# Reading a nanobody interface around a methionine

Start with a methionine. Its flexible, oily side chain sits on a helix of our target, a Nif11 domain-containing protein from Synechococcales, with a histidine one turn before it and an arginine one turn after. Our binder is a nanobody designed against that face.

Here is the target: MDNHSQGNEDNLLIDRIHALSMALRSSPNLASMVRSSTNPQQIVDIAQSLNIEISIQLLRKFSSQLSAPYWPWENQNSEMRRKFFED

And here is the starting nanobody: QVQLQESGGGLVQAGGSLRLSCAASGRIPSNAVMGWFRQAPGTEREFVAAIIYRGRSTYYADSVKGRFTISIDKAKNTVYLQMNSLKPEDTAVYYCAALVFTSSGEERAYWGQGTQVTVSS

Structure prediction before any mutation:
Amino acid sequence: MDNHSQGNEDNLLIDRIHALSMALRSSPNLASMVRSSTNPQQIVDIAQSLNIEISIQLLRKFSSQLSAPYWPWENQNSEMRRKFFED
Amino acid sequence: QVQLQESGGGLVQAGGSLRLSCAASGRIPSNAVMGWFRQAPGTEREFVAAIIYRGRSTYYADSVKGRFTISIDKAKNTVYLQMNSLKPEDTAVYYCAALVFTSSGEERAYWGQGTQVTVSS
């Protein structure tokens, strides 16, 4: 597998989450909904309402790179982040 | 540090068109998201459109889909919003924004001053 292909695929995938981040920066209500989420499907649903397709797997994969204040795991250790994606 | 300056707003009749421009100072990182937002009096700022700088993928609010087009001219460091089939409910101050991301996942947002768009019936 070509490393260029993997890197390009990862960039395309995280770009969707970054589009969501753009929308959240402008909407305190949407940001509050994301911060209050107790499971990843709730975040996926919020993104869908903005026509941004993401999946739980995509969100989990990049969650360690997502440190903005509105993520439910902000300022949390890796165990807390893992628990958010479990159950 | 990115500075954004919007232009192209004005008064237009319903059914008309306008093209907004957002000139950015400095180099925009490839992972940046550029976007347009709008705010009418007494409402919260509303997402309008976004474009990923490196891949040019675009995203639109349902209310403008099919009527508005966001685009980038990288040579001019400028983002555009082409607004067609304008309606009175499109009346708002339109803001350009850039969201950049650090390697640690921190976000930095930059906002323009806004440009007024008024659509008369």

We number each chain sequentially, without an antibody numbering scheme. Every structure and binding change here is a computational prediction, and none is an experimental observation.

The methionine is target M22, and at the outset binder V33, F37 and L99 lie against it. Along the same helix, R54 in the binder's CDR2 loop forms a salt bridge with target D15, while F101 in CDR3 covers target H18 and S21. Each step edits the baseline, meaning the best design so far.

## 1. Y59S

Y59S, in CDR2, is predicted to be unfavorable for binding. The binder's tyrosine rests on A19 and I52 of the target, and with serine there, the model cannot settle on a reliable complex. Serine keeps a hydroxyl but gives up the ring, so it probably cannot cover that nonpolar patch. We keep Y59.

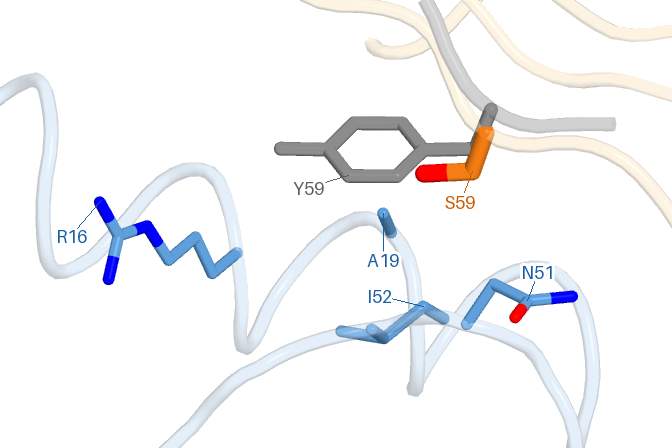
Y59S beside target R16, A19, N51 and I52, with the old side chain gray, the new one orange and target residues blue. Dashes in these pictures mark polar contacts in a single prediction; the discussion ignores those that don't recur across predictions.

## 2. M34F

Next we assess M34F, in CDR1, and the binder is predicted to outperform the baseline. Old and new side chains both merely graze target M22, so the contacts don't explain the gain. This position usually points into a nanobody's core, where phenylalanine might steady the loop. F34 joins the baseline.

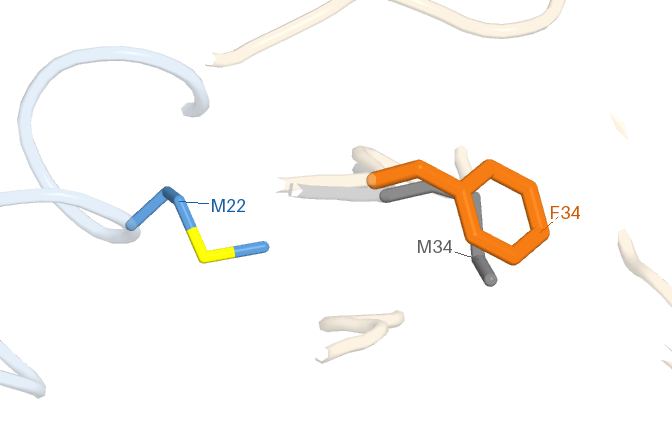
M34F with target M22.

## 3. G55N

G55N, in CDR2, is worth a look, because it greatly improves predicted binding. Glycine has no lasting contact, and asparagine only brushes target L12 and D15.

The larger changes are elsewhere. In the binder's framework, R45 now hydrogen-bonds to the backbone of target R25 and leans on P28, while F47 meets target S26. Binder F37 leaves M22, and binder G105 loses its backbone hydrogen bond to target S67. The benefit may therefore come from how the whole nanobody sits. We carry N55 forward.

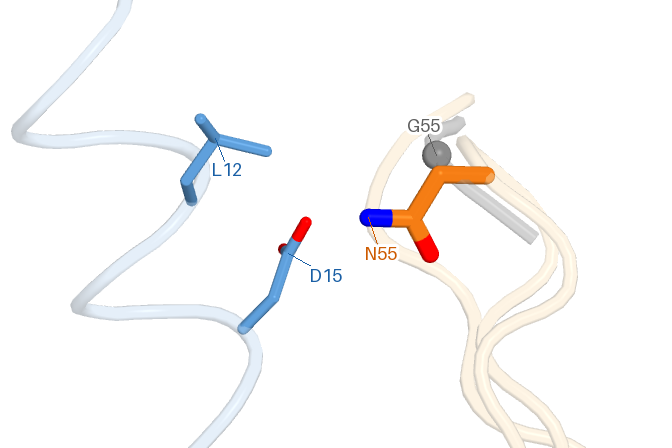
G55N with target L12 and D15.

## 4. F101N

Once F101N is in place in CDR3, the binder is expected to hold the target far more loosely. Phenylalanine lies across target H18 and S21, whereas the asparagine variant yields no trustworthy arrangement. Those target residues are polar, yet a broad ring seems to suit them better than a small amide. F101 stays.

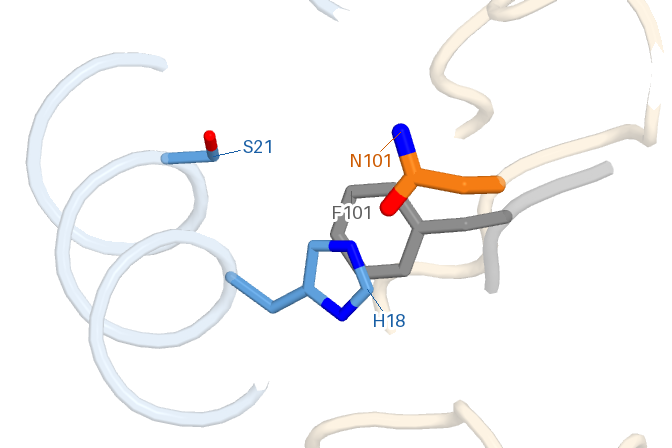
F101N with target H18 and S21.

## 5. G105R

The binder bearing G105R, in CDR3, is predicted to stick much worse than the baseline. Glycine skims target Q65 and S67, and the arginine variant restores the backbone hydrogen bond to S67. But binder R45 loses target R25 and P28, and binder F47 loses S26. A local bond apparently cannot pay for the lost framework contacts, and we keep glycine.

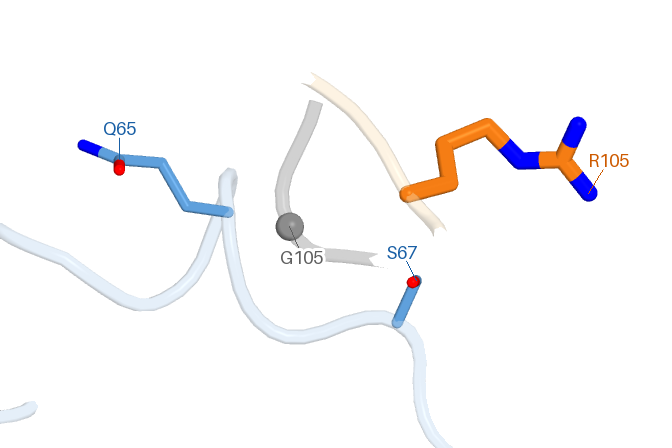
G105R with target Q65 and S67.

## 6. F34V and Y59R

Now a pair, F34V in CDR1 and Y59R in CDR2: predicted binding weakens sharply. Before, F34 grazes target M22, and Y59 covers the target's A19 and I52. Afterward, the model cannot place the binder with confidence. Both edits remove a ring, and arginine brings charge to a nonpolar patch, but we cannot divide the blame. Neither is kept.

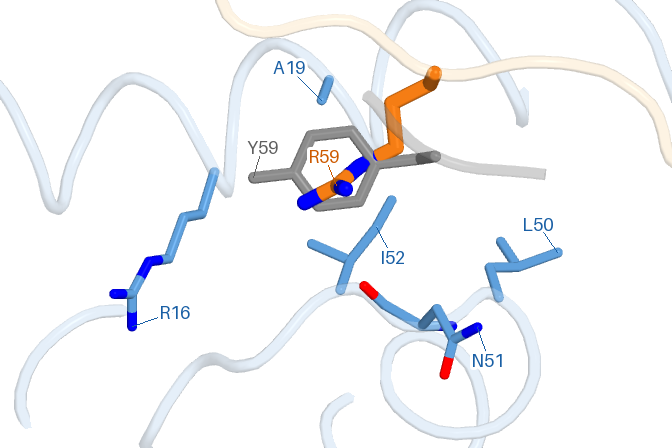
Y59R with target R16, A19, L50, N51 and I52.

## 7. R54Y

R54Y, in CDR2, is strongly unfavorable for predicted binding. Arginine touches target N11 and pairs its charge with D15. Tyrosine instead lies against L12 and D15, offering the aspartate a hydrogen bond.

Other contacts appear too: binder N55 bonds to D15, Y59 reaches target R16, and F37 returns to M22. Yet the salt bridge is gone, and binder R45 lets go of target R25, S26 and P28. Neutral hydrogen bonds seem a poor exchange for all that, so R54 remains.

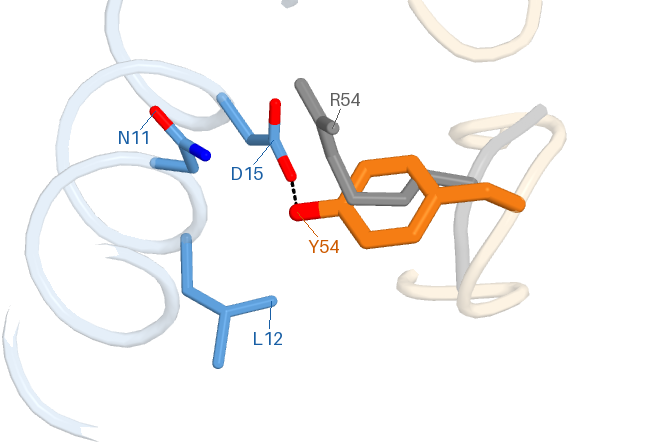
R54Y with target N11, L12 and D15.

## 8. V33I and T58P

We assess V33I in CDR1 together with T58P in CDR2, and the binder is predicted to fall far below the baseline. Isoleucine touches target H18 and M22, just as valine does, and position 58 has no stable contact either way. Binder F37 regains M22, but R45 and F47 lose their hold on target R25, P28 and S26. Extra bulk or proline's constrained backbone could shift the fit, and this step cannot say which. We drop both.

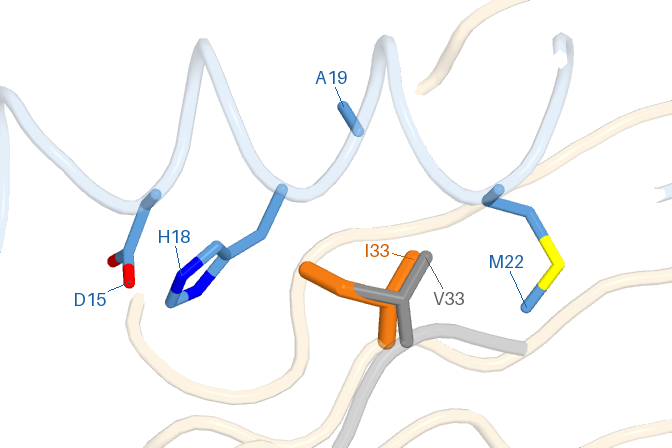
V33I with target D15, H18, A19 and M22.

## 9. V33S

V33S is worth a look, because it severely impairs predicted binding. Valine nestles against target H18 and M22, while serine leaves the model without a dependable complex. A small polar group presumably makes a poor partner for methionine's greasy side chain. We keep V33.

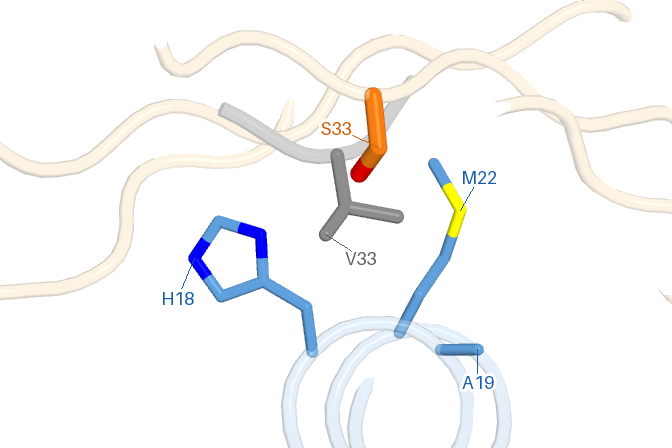
V33S with target H18, A19 and M22.

## 10. Y59H

Once Y59H goes in, the modelled binder grips the target far more loosely. Histidine still rests on the target's A19 and I52. Binder F37 regains M22, and hydrogen bonds form from binder D62 to target N51 and from the G105 backbone to S67. However, the R45 contacts with R25 and P28 disappear, as does F47's with S26.

Taken with serine, this suggests the patch needs the larger, less polar ring of tyrosine. Y59 stays.

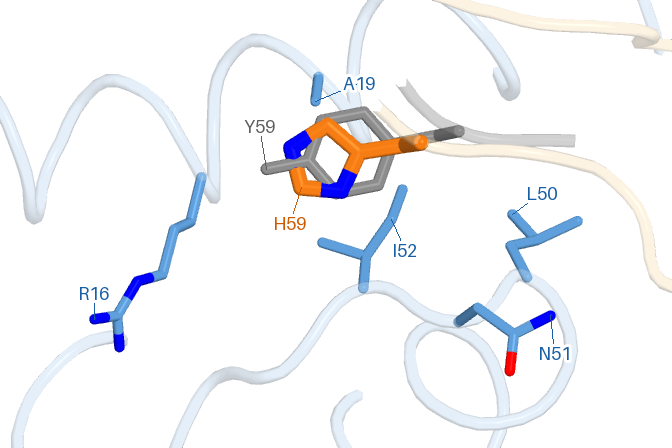
Y59H with target R16, A19, L50, N51 and I52.

## 11. S103L

The binder bearing S103L, in CDR3, is predicted to stick about as well as the baseline. Serine only brushes target Q65, and leucine finds no consistent partner. A hydrophobic side chain likely earns little with nothing to bury itself against. The baseline is unchanged.

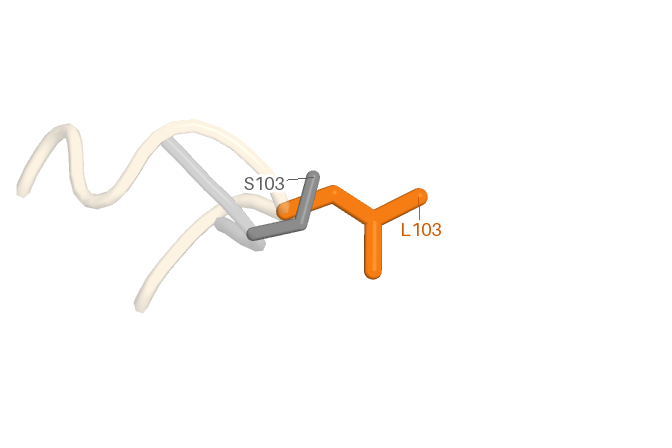
Close-up of S103L, with no target residue near enough to draw.

## 12. A97D and A109Y

At opposite ends of CDR3, A97D and A109Y together strengthen predicted binding. Aspartate touches target M22, as alanine does. At 109, a glancing contact with target R25 becomes real packing, and a tyrosine ring is a natural partner for arginine's long, flat-tipped side chain. In the framework, binder E44 reaches target P28, and F47 forms a backbone-to-backbone hydrogen bond with S26.

The ring is a tempting explanation, but neither edit is tested alone. Both enter the baseline.

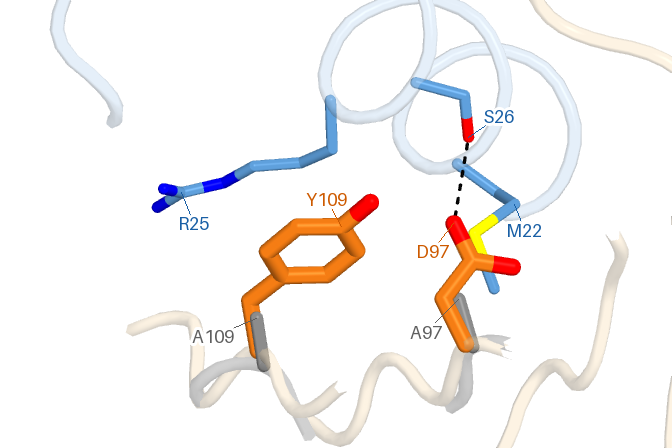
A97D and A109Y with target M22, R25 and S26.

## 13. V33Y

V33Y is computed to be unfavorable for binding. Tyrosine retains valine's contacts with target H18 and M22, extends to D15, and hydrogen-bonds to both D15 and H18. Meanwhile, binder R45 and F47 lose their hydrogen bonds to the target backbone, and the binder's I52 comes off target A19.

Perhaps the ring props the surfaces apart. With serine also faring badly, this spot seems to call for something compact and nonpolar. Valine stays.

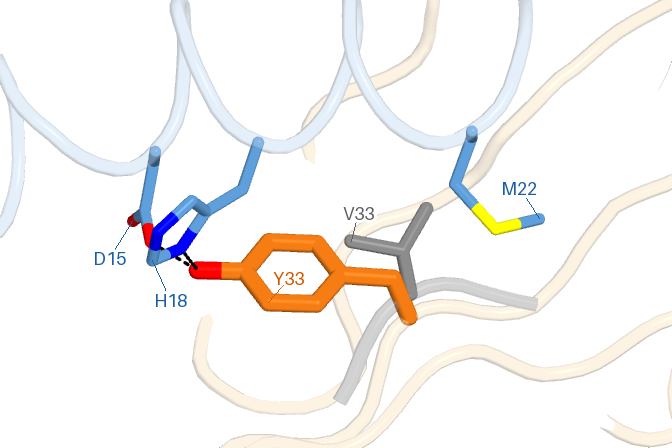
V33Y with target D15, H18 and M22.

## 14. G105A and Y109T

Assessing G105A with Y109T, both in CDR3, we find the binder is predicted to underperform the baseline. Alanine presses on target Q65, which glycine only skims, and threonine still touches R25. But binder L99 loses its packing against target R25, F101 against S21, and E107 against Y70. The loop seems to sit less snugly, and either edit could be responsible. Neither goes forward.

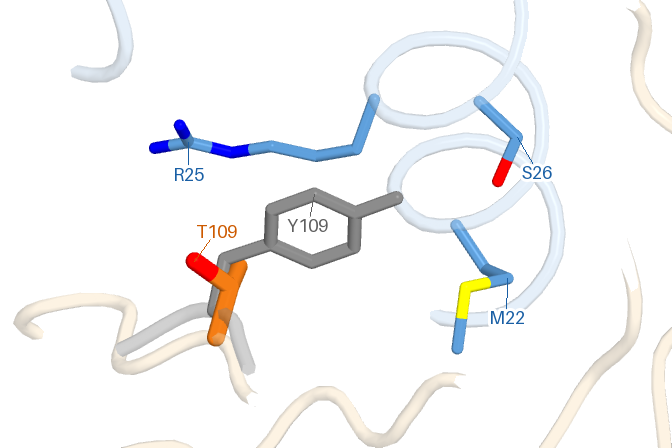
Y109T with target M22, R25 and S26.

## 15. Y109W

Y109W is worth a look, because it hardly moves predicted binding. Tryptophan lies against target R25 just as tyrosine does. That suggests an aromatic face is the useful feature, with little depending on the hydroxyl or on extra size. We stay with Y109.

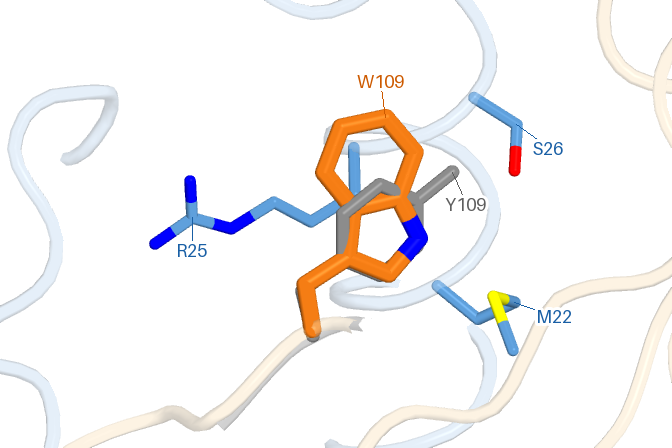
Y109W with target M22, R25 and S26.

## 16. Y109K

Once Y109K is introduced, the binder is expected to bind far more loosely. Lysine maintains contact with target R25 and adds a hydrogen bond to S26, while binder R54 and E107 lose packing against target D15 and Y70, respectively. Replacing a ring with a positive charge beside arginine plausibly brings repulsion that outweighs the new bond. Tyrosine remains.

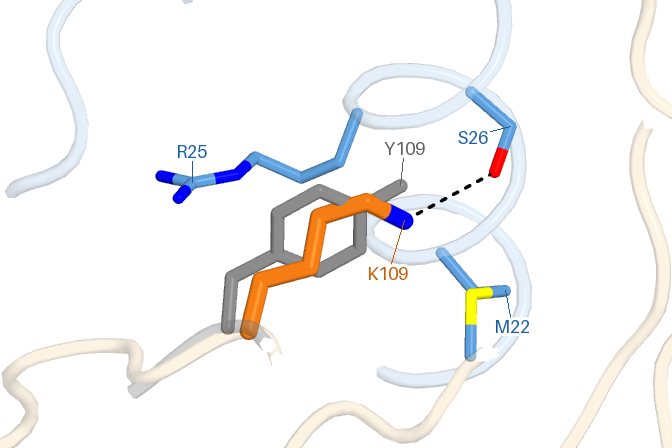
Y109K with target M22, R25 and S26.

## 17. S104Q

The binder bearing S104Q, in CDR3, is modelled as sticking about as well as the baseline. Serine grazes target Q65, and the longer glutamine makes no lasting contact. Like its neighbor at 103, this position appears peripheral. We keep serine.

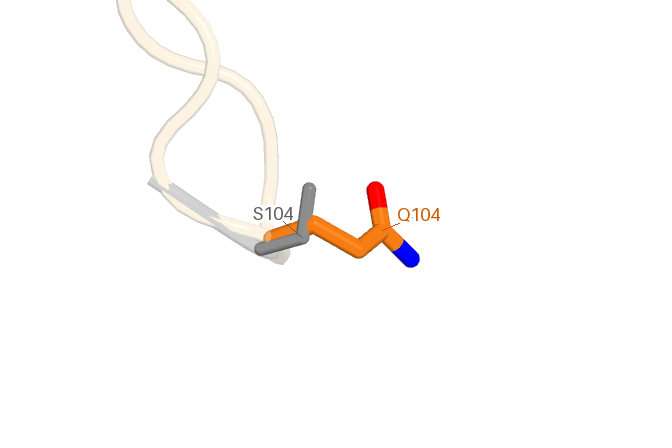
Close-up of S104Q, with no target residue near enough to draw.

## 18. I52V

In the binder's CDR2, I52V leaves predicted binding essentially as it is. Isoleucine touches target D15 and A19, while the shorter valine reaches only D15. That extra touch on A19 seems dispensable, but trimming it gains nothing, so isoleucine stays.

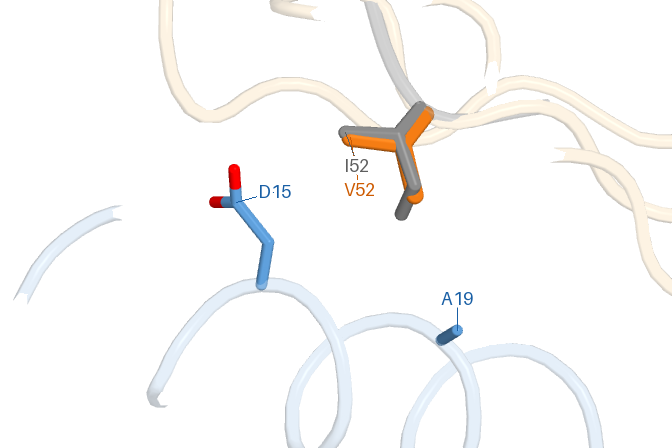
Binder I52V with target D15 and A19.

## What this target wants

The best design carries M34F, G55N, A97D and A109Y. It is predicted to bind far better than the start, with a confidently modelled interface.

Here is its sequence: QVQLQESGGGLVQAGGSLRLSCAASGRIPSNAVFGWFRQAPGTEREFVAAIIYRNRSTYYADSVKGRFTISIDKAKNTVYLQMNSLKPEDTAVYYCDALVFTSSGEERYYWGQGTQVTVSS

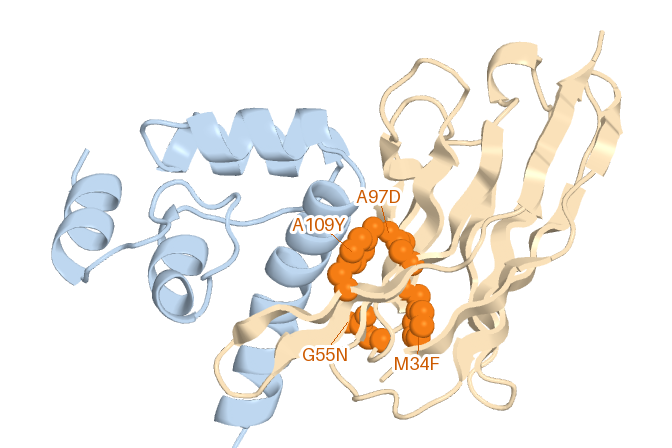
The whole final complex, target pale blue and binder pale orange, with side chains that differ from the start as orange spheres.

The predictions favor a binder that covers the helix around target M22, with compact, nonpolar V33 against the methionine and A50, D97 and L99 alongside. They favor a positive charge at binder 54 for target D15, phenylalanine at 101 over H18 and S21, and tyrosine at 59 over the target's A19 and I52. Against target R25, they favor tyrosine or tryptophan at 109, while binder E107 forms a salt bridge with that arginine and a hydrogen bond to target Y70.

They also favor F34 and N55, although both scarcely touch the target, and an arrangement in which framework residues R45 and F47 hold the target stretch from R25 to P28. Binder positions 52, 103 and 104 tolerate the substitutions tried.

The predictions argue against shrinking the rings at 59 and 101, putting serine or tyrosine at 33, removing the charge at 54, or placing a positive side chain at 105 or 109. Above all, they favor judging the whole interface, because a new hydrogen bond repeatedly comes with lost contacts elsewhere and weaker computed binding.